# A nanobody on the strand surface of a DUF3786 protein

The surface covered by this nanobody belongs to a bacterial DUF3786 domain-containing protein. It is built mostly of β-strands displaying tryptophan, aliphatic and polar side chains, with charged residues in the adjoining loops and helix. Every structure and binding outcome described here was computed, and none was measured.

Target sequence: MELSKQKNYQQSFDFACSSIQGMNLEERAKKAGANYEKGKGREKITVHFLLEPYHIQFPQIEFHSPSKKVVSLVTRILLLHYLIRADGNPLTGKWVAYKDITGGFLYAGVFARRVTEPLQRRFGKSAQSFKETGIRSGGEPVEIGDASFILQAFPYVPLQYVLWEGDEEFPPSVQLLFDASVDHYLTLEDMVVLGQVTTGRLINRSALSSDGSSCPPLCSPLAPACPAPGRDRDP

Starting nanobody sequence: EVQLVESGGGLVQPGGSLTLSCAASGFTDDFSMMAWYRQAPGKKRELVAYILVGGSSQYMKSVKGRFTISRDNAKNSVYLQMNSLRAEDTAVYYCAASEGDRGRQYWGQGTLVTVSS

In silico complex, binder last:
């Protein structure tokens, strides 16, 4: 990540921290479908993000995850933005594409380049691989297109992926659909960021399952120390 | 009671065109998704195209560029414009509509399209 991009994320995080200070945290959690606990002058919100719990301790605004040593800066921003914006509006049950969300048309090209095109490149010739990867990621399969699943990004932000395979004559297509209530929970910018995070997770999980090699050649475990392929290729 | 009624099927020569229509009655909201499926003799039913409430659509690969799906939310209707028809497009075409992720999916009775010289 370049220094300028990291500086922009830090500013967004600091602003989100300032915004949530002084809010009623119990109300924020309720409207976001999150869990709230209070004891001895401390407050904790637990938000499920991509089906994993994330704990946020107040007033210090500290992030903890049972599955990760460090919660990434981008995940912290998404968690706070979701909590700040959530208004409790129920899911409509109506799926919409990003370009059909108010204001989304102007940024549809950015959404495609960062979110759906990488999925088309990775999975466009194998709907079975896409479906298997979605299920491993906690997605619920749906019978639409050549492969489809619903991935619960936040309690009020389900994501539906639909893929149609391509061939030599016709390109593949991937759609990421939101519930029509999504702008009650995320800004257009956050929808792109969320889409990028989930795309990256899906691509990474496909690599772990298919070839017995766990680390791409560009993995830098400095960390340039990628694990040896034989040990980390187990399914 | 929700009912979907297809119309517009028939016999057409290769290279010809046909417009399928589907009108829904008994549902007062907009459907989340409307779609056309088809089933050729001896084959599984397959999704041909769908269109979302906001107007975004997608197509199966063999019909891209030849078929156009559209909907009229005021009439609760969906259409399939089929151009450059081929023998392999011969099938019974079914209209489908979904209320949402927790709602029901409804089906029409089907309309036969035969592409033959």
């Amino acid at each position: 990540m370049e220094l300028s991009k990291q500086k922009n994320y830090q500013q967004s995080f600091d602003f989100a921290c300032s915004s949530i200070q002084g809010m009623n945290l119990e109300e924020r959690a309720k409207k976001a479908g999150a869990n709230y606990e209070k004891g001895k002058g401390r407050e904790k919100i637990t938000v499920h993000f991509l089906l994993e719990p994330y704990h946020i301790q107040f007033p210090q605004i500290e992030f903890h995850s049972p599955s990760k040593k460090v919660v990434s800066l981008v995940t912290r921003i998404l968690l706070l933005h979701y909590l700040i914006r959530a208004d409790g509006n129920p899911l409509t049950g109506k799926w919409v594409a990003y370009k059909d969300i108010t204001g989304g048309f102007l940024y549809a090209g950015v959404f495609a380049r960062r979110v759906t095109e990488p999925l088309q490149r990775r999975f466009g010739k194998s709907a079975q691989s896409f479906k298997e990867t979605g299920i491993r990621s906690g997605g619920e399969p749906v019978e639409i297109g050549d492969a489809s699943f619903i991935l619960q990004a936040f309690p009020y932000v389900p994501l539906q992926y639909v893929l149609w395979e391509g061939d030599e004559e016709f390109p593949p297509s991937v759609q990421l659909l939101f519930d029509a209530s999504v702008d009650h929970y995320l800004t257009l910018e956050d929808m792109v960021v969320l889409g990028q995070v989930t795309t990256g997770r899906l691509i990474n999980r496909s690599a772990l399952s298919s070839d017995g090699s766990s680390c791409p050649p560009l993995c830098s475990p400095l960390a340039p120390a990628c694990p040896a392929p034989g040990r980390d290729r187990d399914p | 009671e929700v009912q979907l009624v297809e119309s517009g099927g028939g016999l057409v020569q290769p290279g010809g065109s046909l417009t399928l229509s589907c009108a829904a009655s008994g549902f007062t909201d907009d459907f989340s998704m409307m779609a056309w499926y088809r089933q050729a003799p001896g084959k599984k039913r397959e999704l041909v195209a769908y269109i979302l409430v906001g107007g975004s659509s997608q197509y199966m690969k063999s019909v891209k560029g030849r078929f156009t799906i559209s909907r009229d939310n005021a009439k609760n209707s969906v259409y399939l414009q089929m151009n450059s028809l081929r023998a392999e497009d011969t099938a019974v075409y079914y209209c489908a509509a979904s209320e949402g992720d927790r709602g029901r999916q409804y089906w029409g009775q089907g309309t036969l399209v035969t592409v033959s010289s």

Residues are numbered sequentially along each chain, not by an antibody convention. In the starting model, CDR1 and CDR3 met the target around Gly93, Lys94 and Trp95, CDR2 lay across the strands, and the framework reached target Trp164, Asp167 and Phe170. Each variant was made from and compared with the current lead, initially the starting nanobody.

## CDR2 against the strands and helix

The CDR2 substitution S56N gave a predicted loss. Binder Ser56 had hydrogen-bonded to Asp100 in the target helix through both backbone and side chain. The variant could not be placed reliably on the target, suggesting that the longer amide fitted this close pairing poorly.

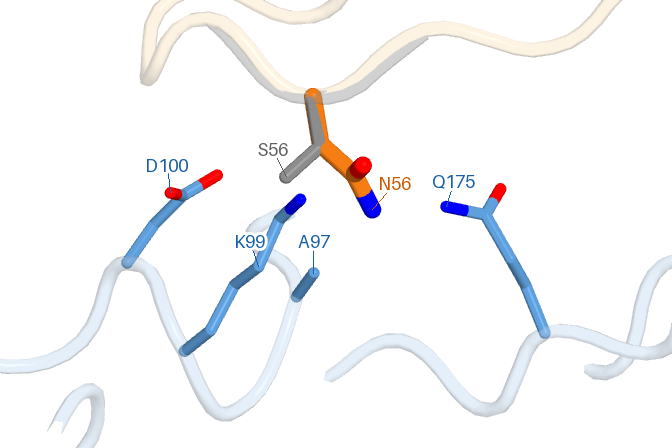
S56N overlaid on the lead near target Ala97, Lys99, Asp100 and Gln175, with the old side chain gray, the new one orange and target residues blue. The close-ups each come from a single predicted structure, whose polar contacts are dashed; the text counts only contacts that most of the models share.

Y50F, also in CDR2, ranked lower. Binder Tyr50 had rested against target Ile144, Val162, Trp164 and Gln175, and hydrogen-bonded to that glutamine. Phenylalanine keeps the ring and lacks only the hydroxyl, yet the binding mode became uncertain, so the hydroxyl probably helped to fix the ring in place.

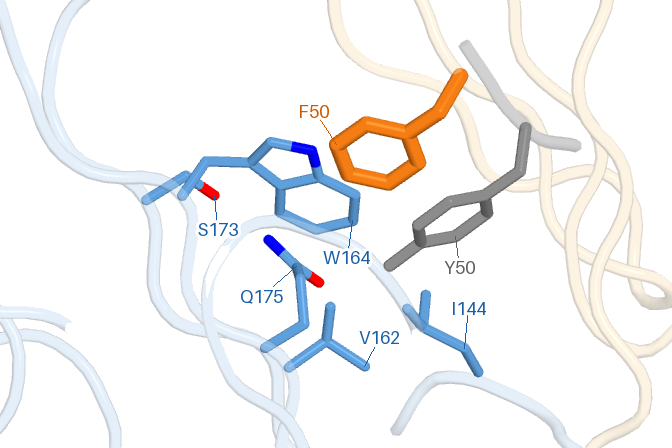
Y50F among target Ile144, Val162, Trp164 and Gln175.

Combining V53T and S56G in CDR2 reduced predicted binding. Threonine added polarity where binder Val53 had leaned on target Lys94, and glycine removed the hydroxyl that bonded to target Asp100. No dependable complex emerged, and either change could have been responsible.

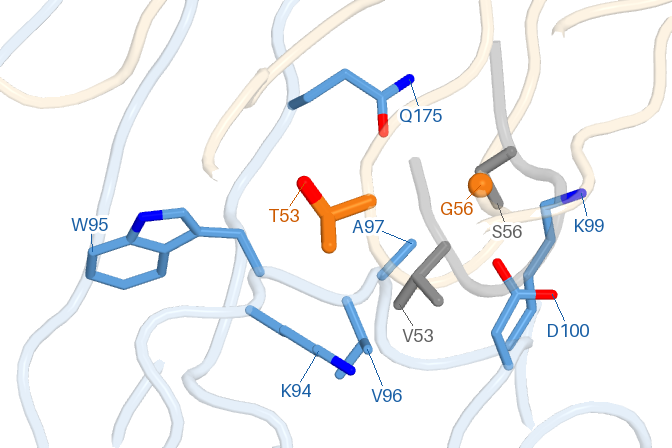
V53T and S56G near target Lys94, Val96 and Asp100.

With Q58T in CDR2 and E99Y in CDR3, predicted binding was essentially unchanged, and the lead was retained. Binder Thr58 kept the glutamine's contacts with target Trp164 and Gln175 but not its hydrogen bond to Ser173. Binder Glu99 had only grazed target Gly93, and tyrosine found no lasting partner. The backbone bond between binder Asp101 and target Gly93 also disappeared, so neither lost bond seemed essential in this setting.

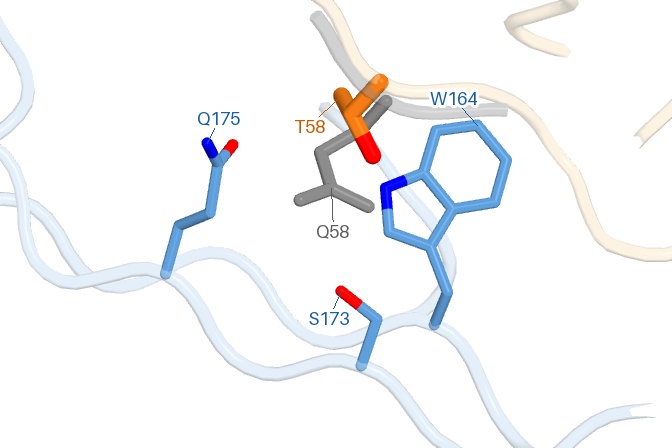
Q58T beside target Trp164, Ser173 and Gln175.

A variant carrying Y50H and L52I in CDR2 and D101G in CDR3 was predicted to bind worse. It shrank the ring at position 50, shifted the branch point of binder Leu52 against target Val96 and Leu177, and removed a side chain lying on target Trp95. Its placement was uncertain, and the three effects could not be separated.

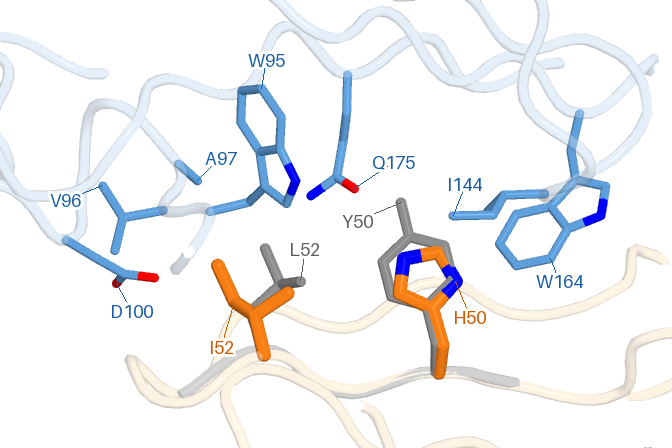
Y50H and L52I overlaid on the lead near target Val96, Ile144, Trp164 and Gln175.

## The edge from target Gly93 to Trp95

In CDR1, S32F was expected to hurt. Binder Ser32 had sat against target Lys94 while hydrogen-bonding to the backbone of Gly93 and Trp95. A phenyl ring cannot replace those bonds and probably lacked room so near the main chain, although no trustworthy model showed a clash.

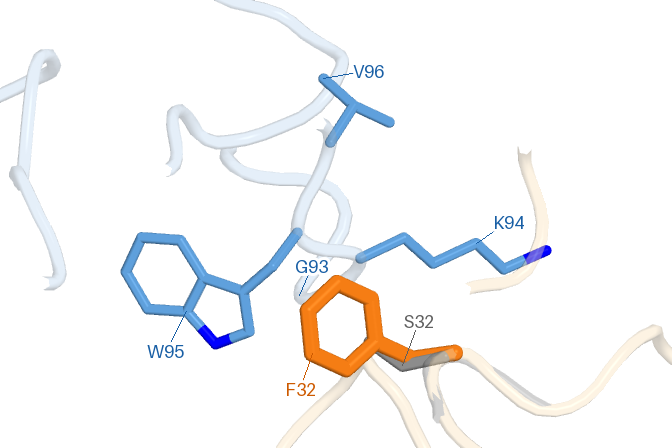
S32F overlaid on the lead beside target Gly93, Lys94, Trp95 and Val96.

G100T in CDR3 ranked below the current lead. Binder Gly100 had only brushed target Gly93, and the variant had no well-defined placement, so contacts did not explain the loss. The loop may have needed glycine's small size or backbone freedom.

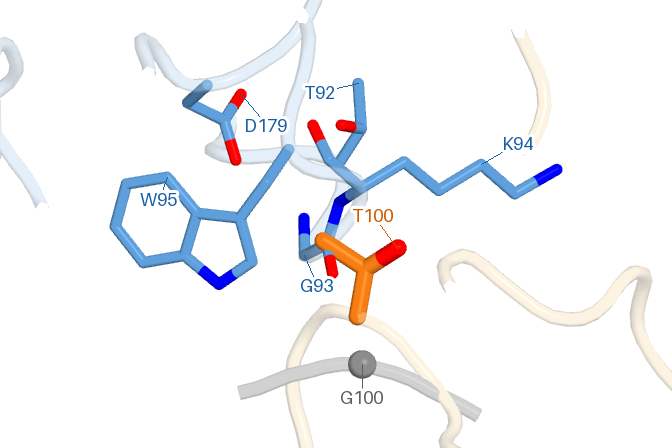
G100T overlaid on the lead near target Thr92, Gly93, Lys94 and Trp95.

Together, S32M, L52V and V53L produced a predicted loss. The binder gave up the hydroxyl at position 32, shortened the side chain facing target Val96 and Leu177, and enlarged the one beside target Lys94. The complex was poorly defined, and no single substitution could be blamed.

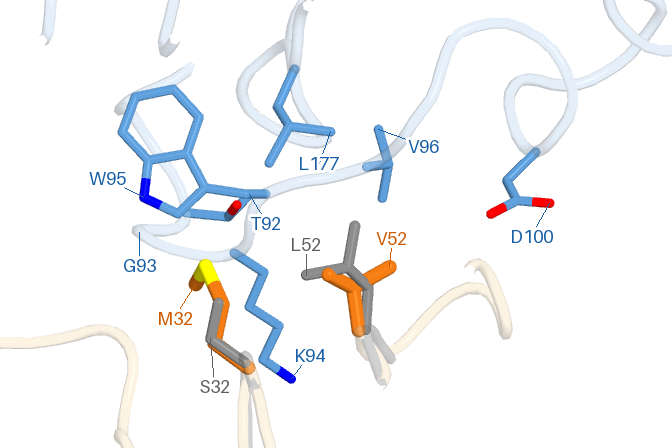
S32M and L52V overlaid on the lead near target Gly93, Trp95, Val96 and Leu177.

Predicted binding fell with S32L alone. Leucine is smaller than phenylalanine but equally unable to hydrogen-bond through its side chain to target Gly93 and Trp95. Again no reliable arrangement appeared, consistent with a site suited to a small polar residue.

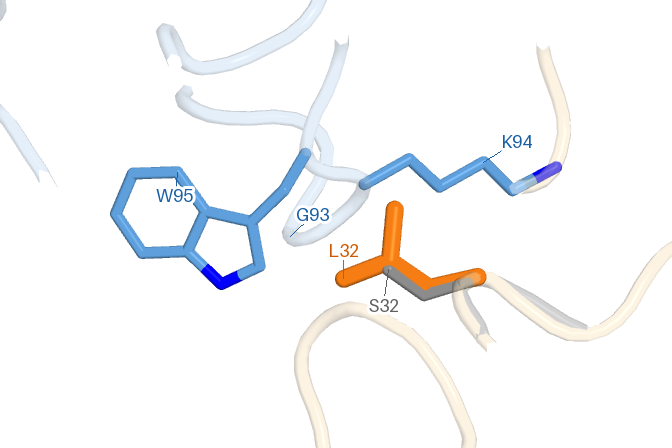
S32L overlaid on the lead beside target Gly93, Lys94 and Trp95.

## The flanks of CDR2 and neighbouring CDR1

Q58I was predicted to bind worse. Binder Gln58 had lain along target Trp164 and Gln175 and bonded to Ser173, whereas the isoleucine variant could not be positioned with confidence. Threonine had also lacked that bond and also branches next to the backbone, yet was tolerated alongside E99Y. Isoleucine's extra bulk on a branched frame may therefore have been the difficulty.

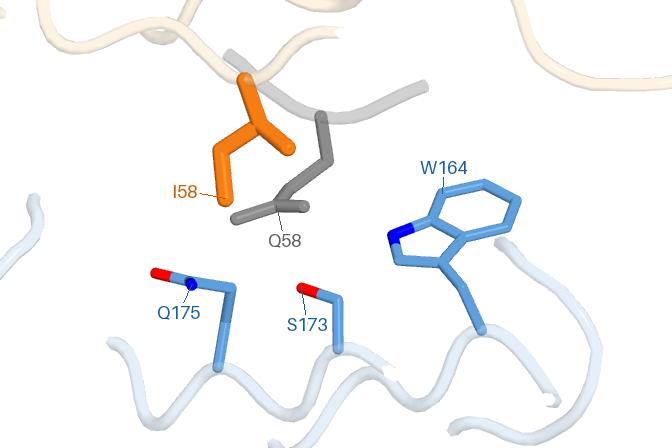
Q58I beside target Trp164, Ser173 and Gln175.

The CDR2 combination G55S, S56N and Y59F ranked lower. Binder Gly55 and Tyr59 had made only glancing contact with target Asp100 and Trp164, respectively, and the new contacts were uncertain. S56N had been unfavourable alone and could have accounted for the result, leaving its companions' effects unknown.

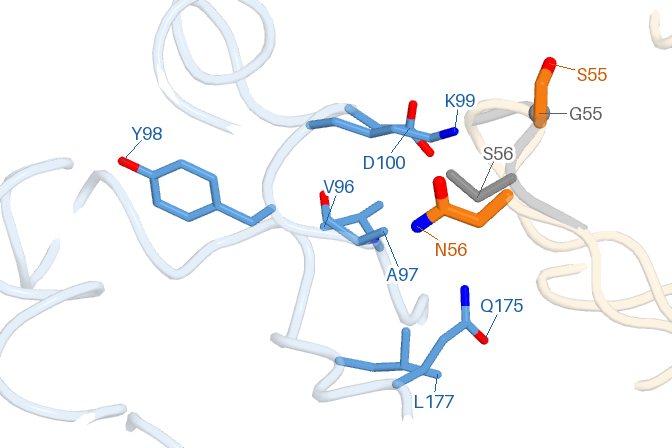
G55S and S56N overlaid on the lead near target Ala97, Lys99 and Asp100.

Pairing S32N with V53S reduced predicted binding. Asparagine is polar but may have been too long to reproduce the bonds from binder Ser32 to the target backbone. Serine at position 53 offered less nonpolar surface to target Lys94. With both changed and no dependable model, the cause remained open.

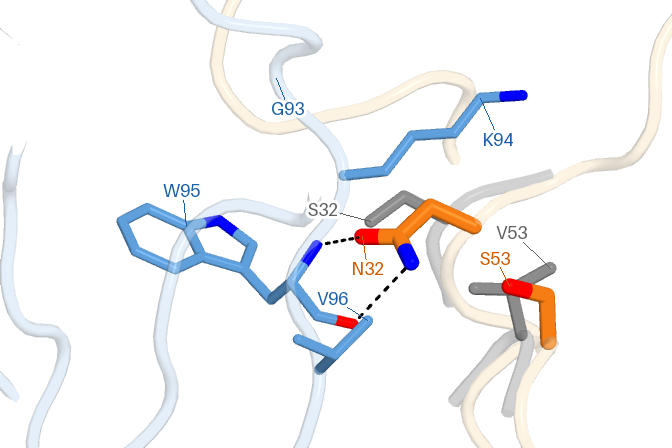
S32N and V53S near target Gly93, Lys94, Trp95 and Val96.

## CDR3 and the patches around the target tryptophans

D101Y in CDR3 gave a large predicted gain and became the current lead. Binder Asp101 had touched target Trp95 and shared a backbone hydrogen bond with Gly93. Tyrosine spread over target Gly93, Trp95, Pro158 and Asp179, hydrogen-bonding to the last. It plausibly helped by covering nonpolar surface and removing a negative charge near that target aspartate. Elsewhere, binder Leu52 gained contact with target Trp95, and binder Arg102 with target Glu140.

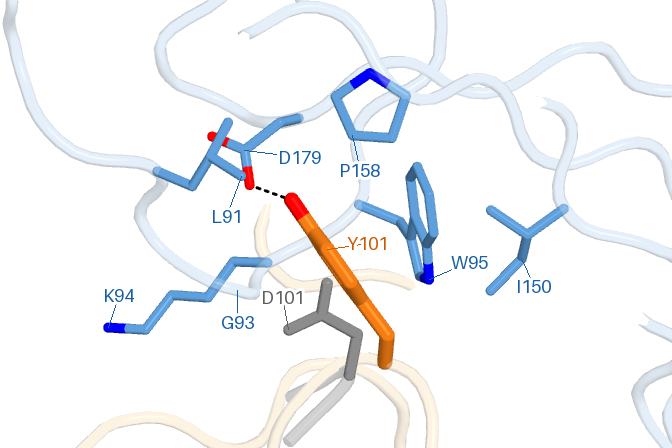
D101Y among target Gly93, Trp95, Pro158 and Asp179.

Adding D30T in CDR1 and Q58M in CDR2 improved predicted binding, and both were carried forward. Binder position 30 only skimmed target Lys94 before and after. Binder Met58 gave up the hydrogen bond to target Ser173 but settled against Trp164, Ser173 and Gln175, as might suit a flexible, unbranched side chain. Meanwhile, binder Tyr101 left target Asp179, reached Ile150, and bonded to Gln152 and the Gly93 backbone, while binder Arg102 lost target Glu140. Methionine was the likelier contributor, but it was not tested alone.

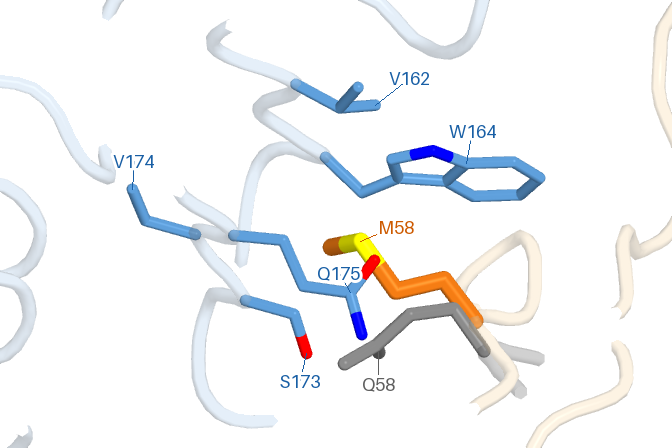
Q58M beside target Trp164, Ser173, Val174 and Gln175.

The CDR3 set E99S, Y101L and R104F ranked higher and became the current lead. Binder Ser99, like the glutamate, scarcely met target Gly93. Binder Leu101 surrendered the tyrosine's reach to target Leu91, Ile150, Gln152 and Pro158 but stayed against Gly93 and Trp95, with its backbone bond now to Trp95. Binder Arg104 had lacked a steady partner, whereas phenylalanine lay on target Ile144. Binder Met33, Leu52 and Arg102 also gained contacts with target Trp95, Ala97 and Glu140, respectively. The new packing may have outweighed the smaller footprint at position 101, but the gain belonged to the set as a whole.

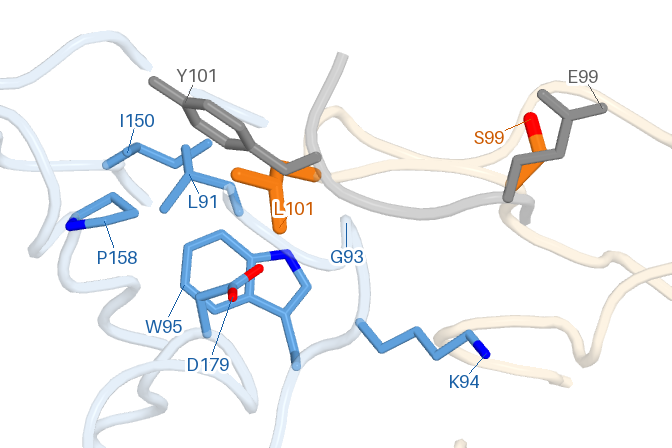
Y101L and E99S near target Leu91, Gly93, Trp95, Ile150 and Pro158.

Y50R in CDR2 with L101I in CDR3 brought a large predicted loss. Arginine introduced a charge where the binder's ring had met target Ile144, Val162 and Trp164, and isoleucine altered the shape presented to target Gly93 and Trp95. Charge on a nonpolar patch was a plausible cause, but the complex was uncertain and neither substitution was isolated.

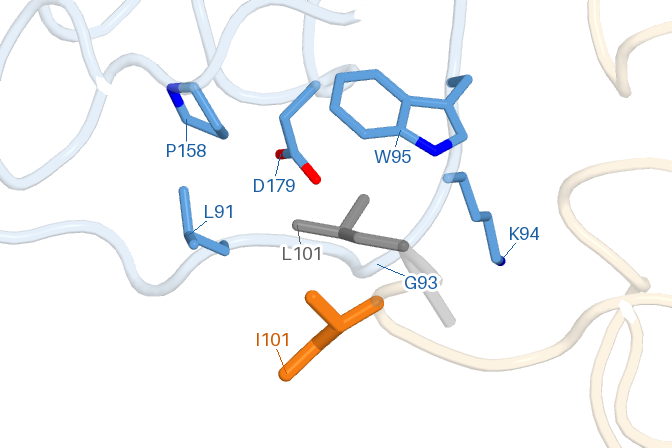
L101I overlaid on the lead near target Gly93, Lys94, Trp95 and Pro158.

## The whole interface

The best design carried D30T, Q58M, E99S, D101L and R104F relative to the starting nanobody. It was predicted to bind far better than that start, through a confidently modelled interface.

Final nanobody sequence: EVQLVESGGGLVQPGGSLTLSCAASGFTDTFSMMAWYRQAPGKKRELVAYILVGGSSMYMKSVKGRFTISRDNAKNSVYLQMNSLRAEDTAVYYCAASSGLRGFQYWGQGTLVTVSS

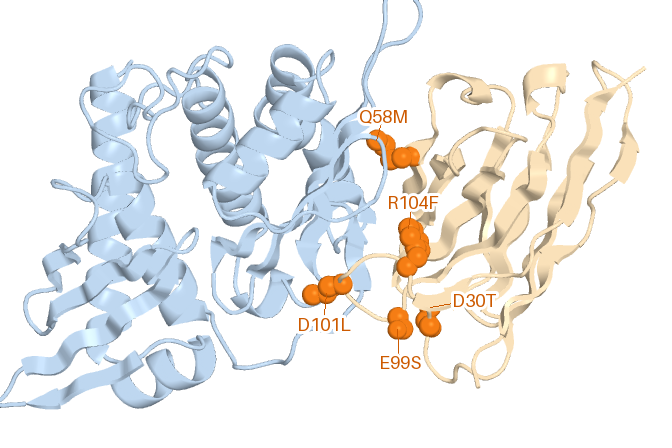
The final complex, with the target pale blue, the binder pale orange and side chains that differ from the start as orange spheres.

The predictions favored a binder that combined close polar contacts with broad nonpolar coverage. The polar anchors were binder Ser32 against the backbone of target Gly93 and Trp95, binder Ser56 against target Asp100, and binder Tyr50, whose ring covered the strands while its hydroxyl met target Gln175. At the rim, binder Asp29, Lys61 and Arg102 formed modelled salt bridges with target Lys94, Asp167 and Glu140, although these positions were never varied.

For coverage, the predictions favored tyrosine over aspartate at binder position 101 beside target Trp95, or leucine there together with Ser99 and Phe104. The best design also kept Leu52 over target Val96 and Leu177 and placed a flexible Met58 along target Trp164. The changes to avoid, on this computed evidence, were enlarging binder Ser32 or Ser56, replacing Tyr50 even with phenylalanine, and introducing isoleucine at position 58 or threonine at position 100.